Mutating a minibinder against the GTPase HflX

The target is the GTPase HflX from Stieleria varia, possibly a single domain of it, and the binder is a 77-residue helical miniprotein. All structures and binding outcomes here are computed, not measured.

Target sequence: MKVSESDVAGTRCIIAGLVSAKDKDAPQHIDEVEAMLTRLGATVVGRVVQRRGVSSAKKPGGVTKMNAPLRAATIIGAGKVDELAAMASDRQADTVIFVNPLKTSQESRLKEITGCRVLSLG

Starting design: QAAGLPPFTKAEVERLIDQAEELIDAGANEDNSWRLYVLRNLLMDITRQGNDDPAIQRLLRELRALIEKEEEKRAAQ

Modelled complex:
């Protein structure tokens, strides 16, 4: 459907994206993604998943500023994107499986930063 | 490559059924719609391994309907 055996068999994947803080079972739901990818023939080498905060108390600067740029560029925050790129290099990933929908510009930006092919489940 | 993977255990199948029912009851939204594709894929793989449970077939139909609804919604935006 969104991702098939022909898309991911023999690849080294990182699962990435933004999950709702309301999803109390997010680790189990990411386990399901990993199970699917493994059964399609991928090797999952890591996860870089950001939880969407429900409190602004821990965010430096204004909440409005952080939300707008993040949604426009990569969905996840700049620190998480840096982490994703480092993990991709360190673990020789070739593919990022992103759980959120991506606009073409967001996909291109993630591809440029990570050096990976980017596929979205969203 | 399915031939090289162990089959799902009974407990794993029951858990995936429960997860699919919970998602269908909650309805799709922008935060959880990716799970529609993941659960549909795993349940399809269970049926390909020989499980013919009518509950799984019903869930697959419901998940497909929700996926189509989400795709129509995105196309309209």
């Amino acid at each position: 459907m969104k991702v098939s055996e022909s898309d991911v068999a023999g690849t080294r994947c990182i699962i990435a994206g933004l999950v709702s803080a309301k999803d109390k079972d997010a680790p189990q739901h990411i386990d399901e993604v990993e199970a699917m990818l493994t059964r399609l023939g991928a090797t999952v080498v890591g996860r870089v998943v950001q939880r969407r905060g429900v409190s602004s108390a821990k965010k430096p600067g204004g909440v409005t500023k952080m939300n707008a740029p993040l949604r426009a560029a990569t969905i996840i925050g700049a620190g998480k994107v840096d982490e994703l790129a480092a993990m991709a290099s360190d673990r020789q990933a070739d593919t990022v499986i992103f759980v959120n929908p991506l606009k073409t510009s967001q996909e291109s930006r993630l591809k440029e930063i990570t050096g990976c092919r980017v596929l979205s489940l969203g | 490559q399915a031939a090289g993977l162990p089959p799902f255990t009974k407990a794993e199948v029951e858990r995936l059924i429960d997860q699919a029912e919970e998602l269908i009851d909650a309805g799709a939204n922008e935060d959880n719609s990716w799970r529609l594709y993941v659960l549909r894929n795993l349940l399809m793989d269970i049926t390909r391994q020989g499980n013919d449970d009518p509950a799984i077939q019903r869930l697959l139909r419901e998940l497909r309907a929700l996926i189509e609804k989400e795709e129509e919604k995105r196309a309209a935006q």

The binder lays its second helix against the target helix that runs through His29, Glu32, Val33 and Met36. Binder Trp34, Val38 and Leu42 supply nonpolar packing, while Arg35 and Asp45 form salt bridges with target Glu32 and Arg39. The binder's N-terminal loop also rests on Arg39, and its third helix reaches the target's chain ends.

Each mutant is built on the parent sequence, the best design so far, and compared with it. Mutated residues are always the binder's, and the partners named for them are the target's.

The first mutant is Gln19→Ser + Asp45→Asn. Gln19 hydrogen-bonds to His29, and Asp45 pairs with Arg39. The predicted verdict is improved binding. Ser19 hydrogen-bonds to Glu32, while Asn45 only grazes Arg39. The new bond may outweigh the lost salt bridge, though neither mutation is tested alone. This becomes the parent sequence.

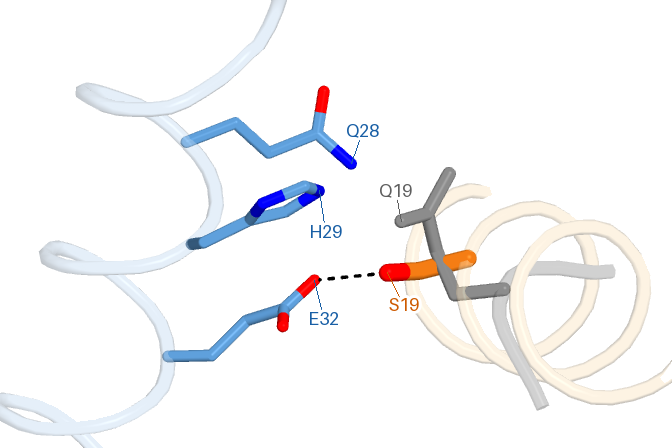
Gln19→Ser near target Gln28, His29 and Glu32, with the old side chain gray, the new one orange and target residues blue. Dashes in these pictures mark polar contacts in a single prediction; the text counts only contacts that most of the models share.

Next is Arg15→Gln + Glu30→Gly + Tyr37→Ala + Leu42→Phe. Arg15 and Glu30 hardly reach the target, Tyr37 lies against Lys2, and Leu42 covers Glu32, Ala35 and Met36. Our model estimates that the set diminishes binding. The binder shifts, with Phe42 on Val33, Met36 and Leu40, and Ala37 on Gly122. The ring may be too bulky for leucine's seat.

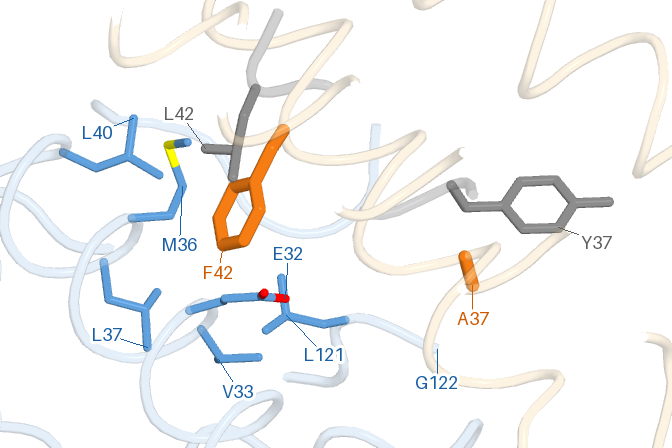
Leu42→Phe and Tyr37→Ala near target Val33, Met36, Leu40 and Gly122, with the old binder laid onto the new pose.

In Arg15→Tyr + Ser19→Arg + Glu22→Pro + Leu39→Glu, Arg15 skims Gln28, Ser19 and Leu39 contact Glu32, and Glu22 sits near the like-charged Asp25. As a result of these mutations, predicted affinity decreases sharply. Arg19 gains a salt bridge to Glu32, but Glu39 puts a negative charge beside it, and in the shifted pose binder Trp34 leaves target Val33 and Leu121. Proline may also disturb the first helix.

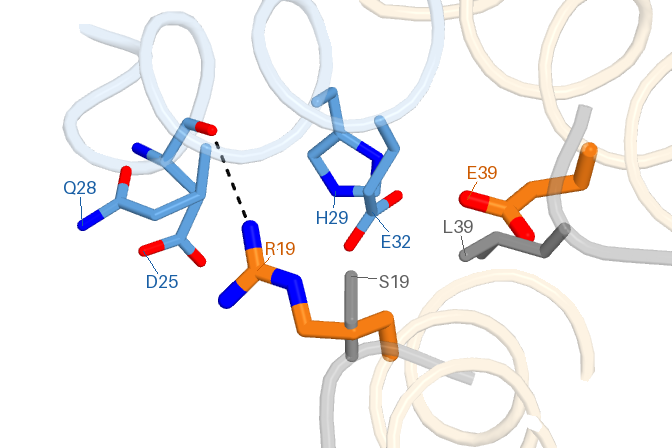
Ser19→Arg and Leu39→Glu near target His29 and Glu32.

Phe8→Leu + Tyr37→Val replaces rings that rest on Arg39 and Lys2, respectively. Binding-wise, this mutant is predicted to be impaired. Val37 reaches Met1, but Leu8 scarcely meets Arg39, and binder Pro6 loses its backbone bond there. The loop may need the flat phenyl ring against that arginine.

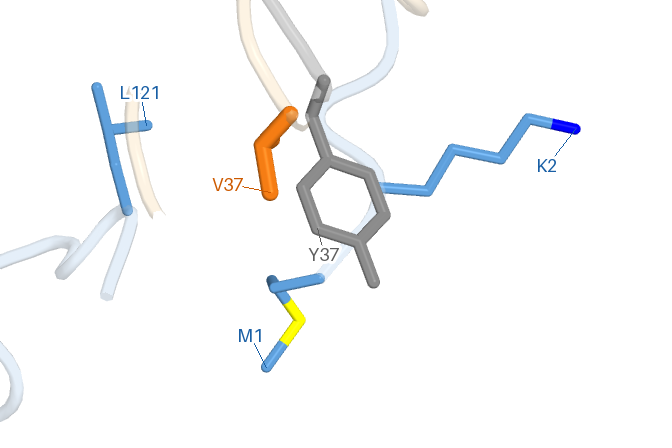
Tyr37→Val near target Met1, Lys2 and Leu121.

Ile17→Tyr + Ser19→Gln alters a residue with no lasting target contact and the serine bonded to Glu32. In the model, the pair seems to diminish affinity greatly. No reliable pose emerges. The starting design accommodates Gln19, so suspicion falls on Tyr17, which might upset the binder's own fold.

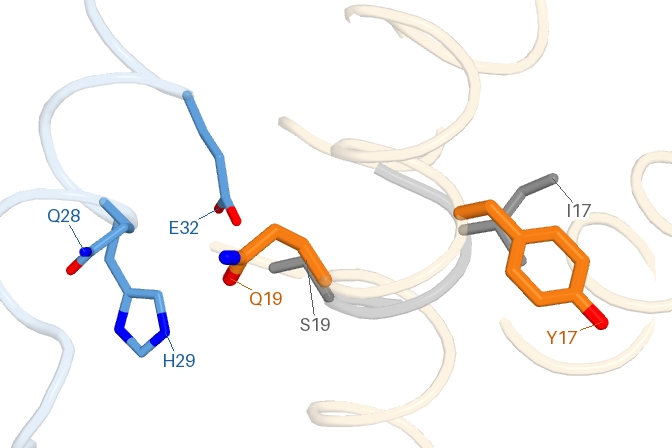
Ser19→Gln and Ile17→Tyr, with target Gln28, His29 and Glu32.

Then comes Leu5→Gln + Ser19→Lys + Arg35→His + Val38→Phe. Leu5 touches Thr38 and Arg39, Ser19 bonds to Glu32, Arg35 holds His29 and Glu32, and Val38 nestles among Glu32, Val33 and Met36. The computed verdict is greatly reduced binding. The binder's placement is uncertain, but crowding by Phe38 and loss of the arginine are plausible causes.

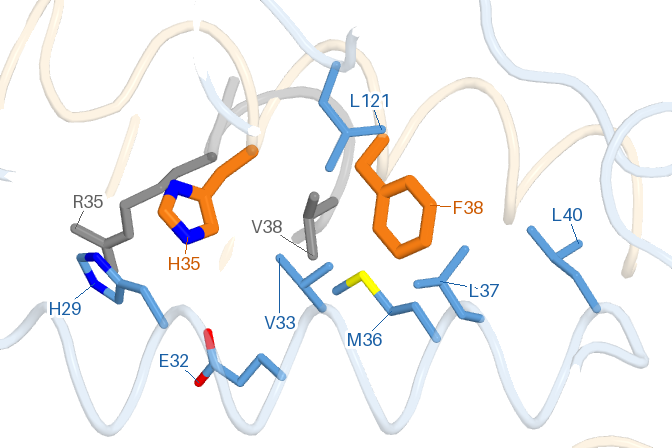
Val38→Phe and Arg35→His near target His29, Glu32, Val33 and Met36.

Val38→Ala + Arg74→Glu trims that central valine and reverses the charge of Arg74, which bonds to the Gly122 backbone and lies near Lys2. Our model estimates a steep loss of binding. Ala38 only brushes Val33 and Leu121, Glu74 finds no stable partner, and the binder moves. Alanine probably underfills the space, and removing the repulsion with Lys2 does not compensate.

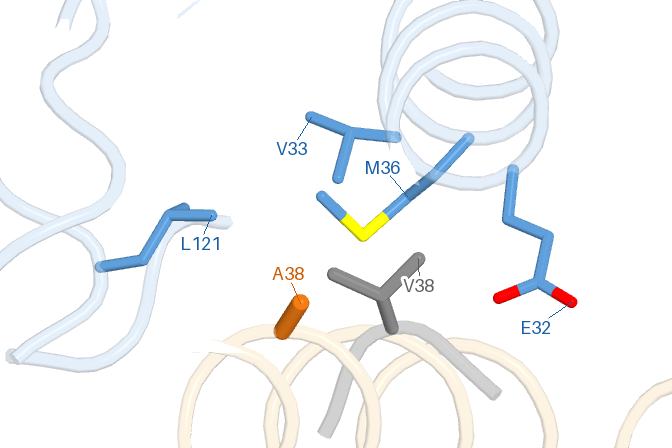
Val38→Ala near target Glu32, Val33, Met36 and Leu121.

In Pro6→Arg + Glu22→Gln + Tyr37→Asp + Asn45→Thr, the old residues are a backbone partner of Arg39, a neighbor of Asp25, a ring on Lys2 and a marginal contact of Arg39. Expected affinity falls heavily as a result. There is no dependable pose to inspect, though Arg6 could repel target Arg39.

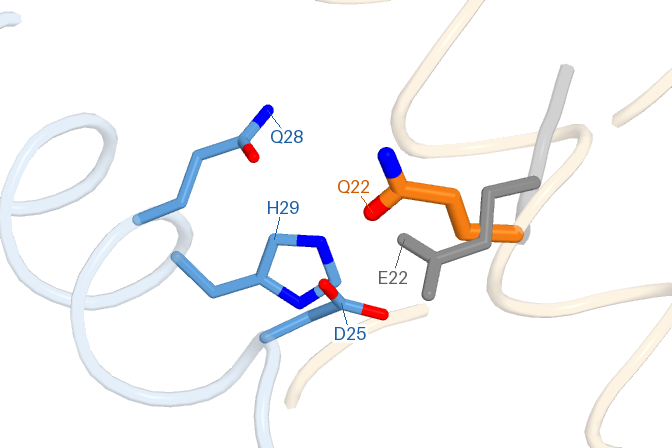
Glu22→Gln near target Asp25, Gln28 and His29.

Pro6→Gln + Glu22→Ile revisits the proline bonded to Arg39 and the acid beside Asp25. For binding, the mutant is modelled as severely impaired. Gln6 keeps the backbone bond and Ile22 settles against Asp25, so the contacts do not explain the drop. Proline's rigidity may matter to the loop.

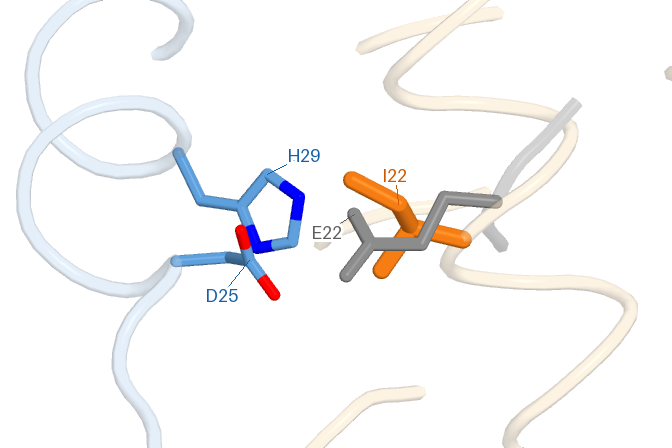
Glu22→Ile near target Asp25 and His29.

Phe8→Met + Arg35→Met + Gln49→Ile + Arg74→Lys changes the ring on Arg39, the link to His29 and Glu32, a faint contact with Arg39, and the bond to Gly122. The combination seems to cut predicted affinity drastically. The complex is not placed with confidence. Methionine has arginine's flexibility but not its charge, which may be part of the cost.

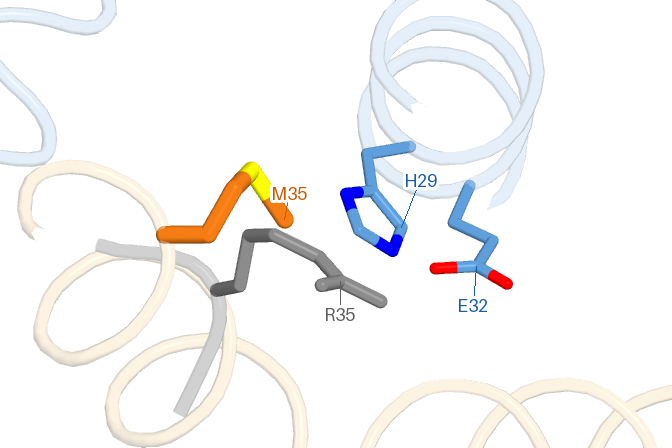
Arg35→Met near target His29 and Glu32.

The next mutant is Leu5→Phe + Arg15→Gln + Ser19→Arg + Arg35→Lys. Leu5 sits on Thr38 and Arg39, Arg15 skims Gln28, Ser19 bonds to Glu32, and Arg35 engages His29 and Glu32. The model's verdict is much reduced binding. Phe5 spreads from Glu5 to Gly41, Arg19 pairs with Glu32, and Lys35 turns to Asp23 and Asp25. However, the shift pulls binder Trp34 off target Val33 and Leu121, suggesting that new peripheral contacts cannot replace central packing.

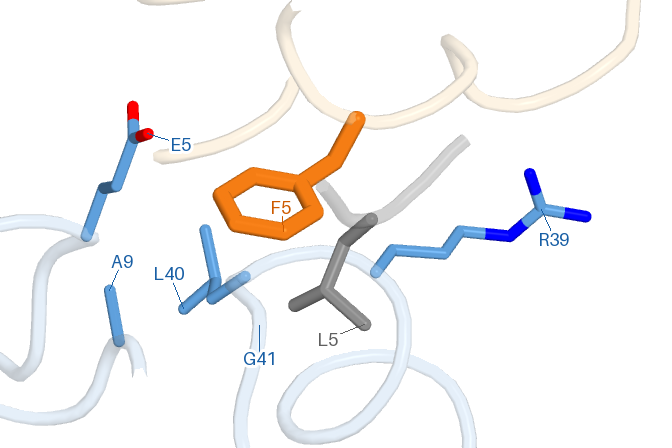
Leu5→Phe near target Glu5, Ala9, Arg39, Leu40 and Gly41, with the old binder laid onto the new pose.

In Phe8→Ala + Ser19→Thr + Glu30→Asp + Leu39→Tyr, Phe8 lies on Arg39, Ser19 and Leu39 meet Glu32, and Glu30 grazes Thr64. Our model estimates that these mutations weaken binding. Thr19 and Tyr39 both hydrogen-bond to Glu32, but Ala8 falls almost out of reach of Arg39. As with Leu8, the Pro6 backbone bond disappears, again hinting that the ring supports the loop.

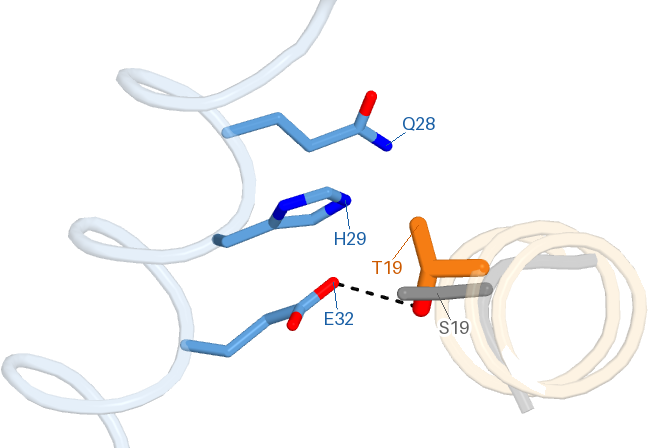
Ser19→Thr near target Gln28, His29 and Glu32.

Phe8→Leu + Asn41→Lys replaces the ring on Arg39 and the asparagine against Met36. As a result, computed affinity drops steeply, and no convincing pose remains. The earlier Leu8 mutant keeps a pose, so a long, charged lysine beside nonpolar Met36 may be the added burden.

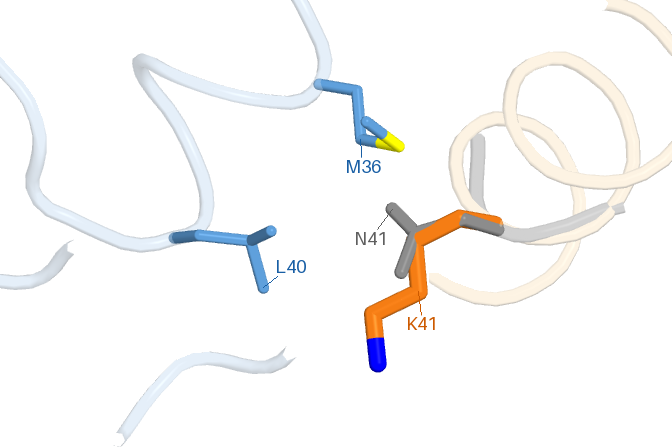
Asn41→Lys near target Met36 and Leu40, with the mutant laid onto the parent's pose.

Leu5→Val + Pro6→Ile + Leu16→Phe + Val38→Pro alters two loop contacts with Arg39, a leucine on Glu32, and the valine among Glu32, Val33 and Met36. Predicted binding is badly impaired. The model cannot settle on a pose, perhaps because a mid-helix proline distorts the main binding surface.

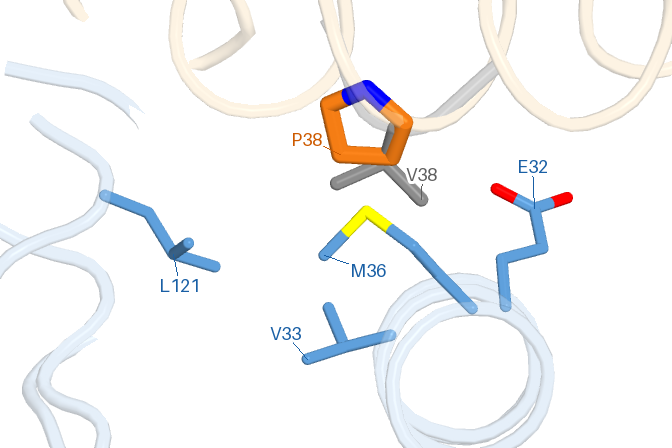
Val38→Pro near target Glu32, Val33 and Met36, with the mutant laid onto the parent's pose.

With Leu5→Val + Ser19→Ala + Glu22→Asp + Leu42→Gln, the contacts in question are Leu5 on Thr38 and Arg39, Ser19 on Glu32, Glu22 near Asp25, and Leu42 on Glu32, Ala35 and Met36. The set seems to lower modelled affinity substantially. The binder shifts: Val5 hardly reaches Arg39, Ala19 has no hydroxyl to offer, and Gln42 retains only Met36. Asp22 gains a bond to His29, apparently too little to offset these losses.

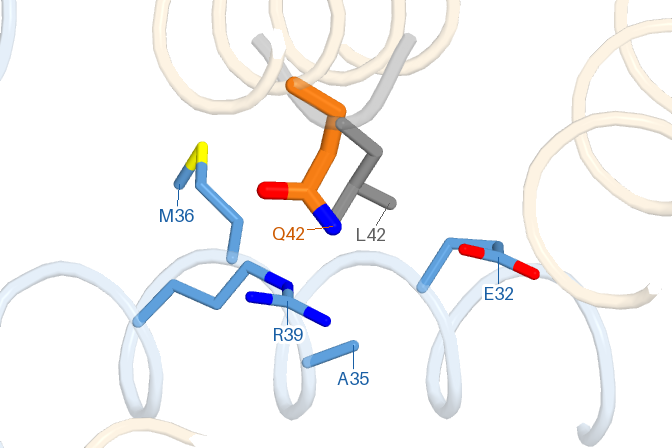
Leu42→Gln near target Glu32, Ala35, Met36 and Arg39.

Next, Pro6→Asp + Asp31→Ala + Leu42→Met + Arg74→Ala changes the backbone partners of Arg39 and Gly122, the leucine over Ala35 and Met36, and Asp31, which in this parent touches Val63 and bonds to Asn67. The predicted verdict is far weaker binding. Asp6 and Ala74 lose those bonds, Ala31 moves to Lys22, and Met42 trades Ala35 for Val33 as the pose changes. Losing anchors at both ends may let the binder slide.

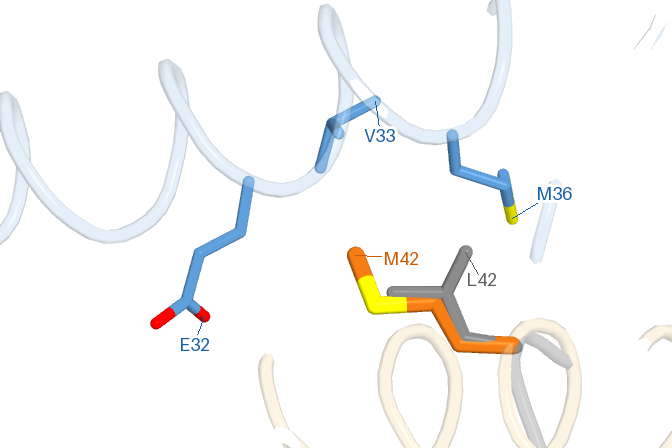
Leu42→Met near target Glu32, Val33 and Met36, with the old binder laid onto the new pose.

In Pro6→Leu + Glu22→Gln + Asp31→Arg + Arg35→Glu, Pro6 bonds to Arg39, Glu22 neighbors Asp25, Asp31 bonds to Asn67, and Arg35 holds His29 and Glu32. Our model estimates that binding is greatly diminished. It finds no trustworthy arrangement. In the parent's pose, Glu35 would probably turn the attraction to Glu32 into repulsion.

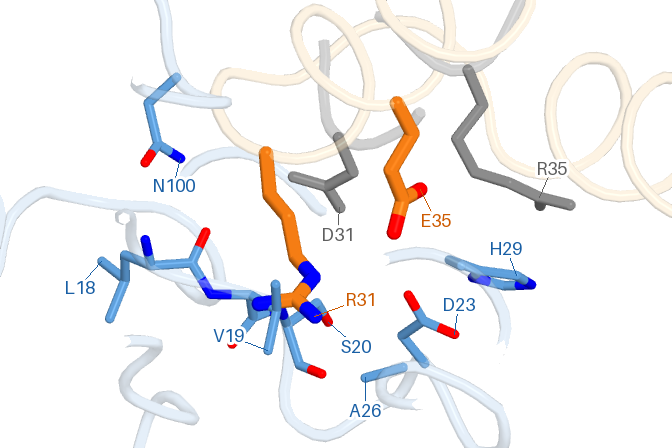
Arg35→Glu and Asp31→Arg near target Ser20, Asp23 and His29, with the mutant laid onto the parent's pose.

Arg35→Ala + Val38→Phe replaces the partner of His29 and Glu32 and the valine against Val33 and Met36. As a result of the pair, predicted affinity plunges. The pose is again unresolved. Phe38 appears only alongside a loss of Arg35, so crowding and the missing polar contacts cannot be separated.

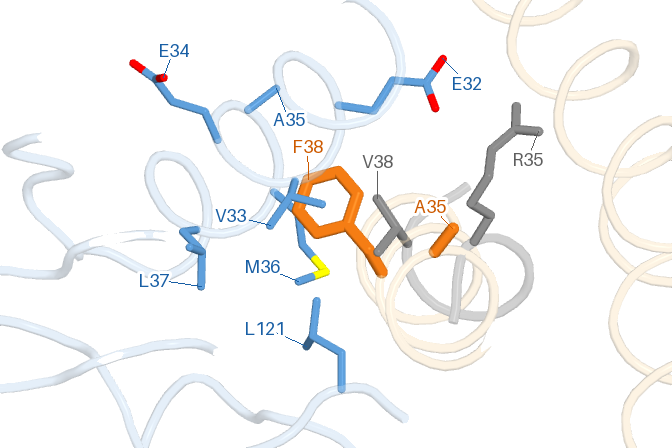
Val38→Phe and Arg35→Ala near target Glu32, Val33 and Met36, with the mutant laid onto the parent's pose.

In Gln1→Ser + Trp34→Tyr + Tyr37→Val + Asn45→Asp, Gln1 has no regular partner, Trp34 covers His29, Val33, Val99 and Leu121, Tyr37 lies on Lys2, and Asn45 grazes Arg39. Binding-wise, the mutant is predicted to be improved. Tyr34 keeps Val33, Val99 and Leu121, Val37 meets Met1 and Val3, and Asp45 restores the salt bridge to Arg39. Binder Ser1 and Ala2 form backbone-to-backbone bonds with target Leu40 and Arg39. A firmer hold around Arg39 may explain the gain, but no single mutation can be credited, and Val37 also appears in a mutant predicted to be weaker. All four are carried forward.

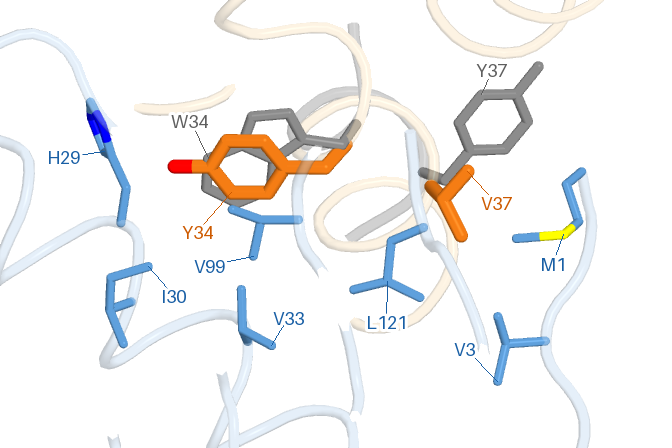
Trp34→Tyr and Tyr37→Val near target Met1, Val3, Val33, Val99 and Leu121.

This mutant is the best design overall, with a confidently modelled interface and far better predicted binding than the start. Its net changes are Gln1→Ser + Gln19→Ser + Trp34→Tyr + Tyr37→Val.

Final design: SAAGLPPFTKAEVERLIDSAEELIDAGANEDNSYRLVVLRNLLMDITRQGNDDPAIQRLLRELRALIEKEEEKRAAQ

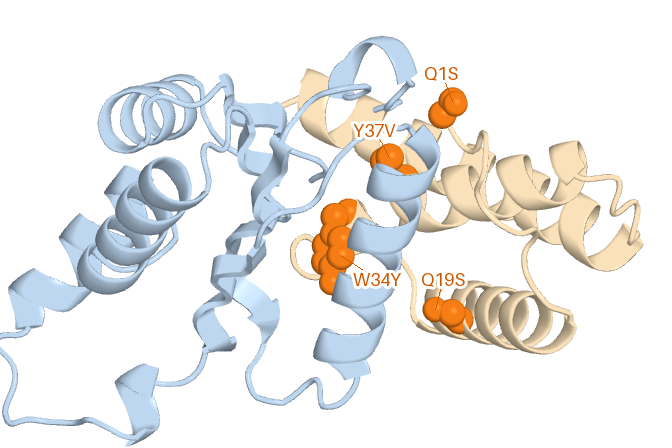
The final complex, with the target pale blue, the binder pale orange and side chains that differ from the start as orange spheres.

For this target, the predictions favor a binder helix with closely fitting side chains: an aromatic at 34 on target Val33, Val99 and Leu121, valine at 38 and leucine at 42 around target Val33, Ala35 and Met36, and asparagine at 41 beside Met36. Valine at 37 can cover the target's Met1 and Val3. Around that center, they favor arginine at 35 for His29, a small hydroxyl at 19 for Glu32, and arginine at 74 for the Gly122 backbone. Target Arg39 is best met by binder Leu5, Pro6, Phe8 and the N-terminal backbone, with Asp45 a suitable but apparently dispensable partner.

Although the mutations always come in groups, the predictions argue against resizing positions 38 and 42, removing Pro6, Phe8 or Arg35, putting proline in a helix or lysine at 41, adding negative charge beside target Glu32, and gaining edge contacts at the expense of the nonpolar center.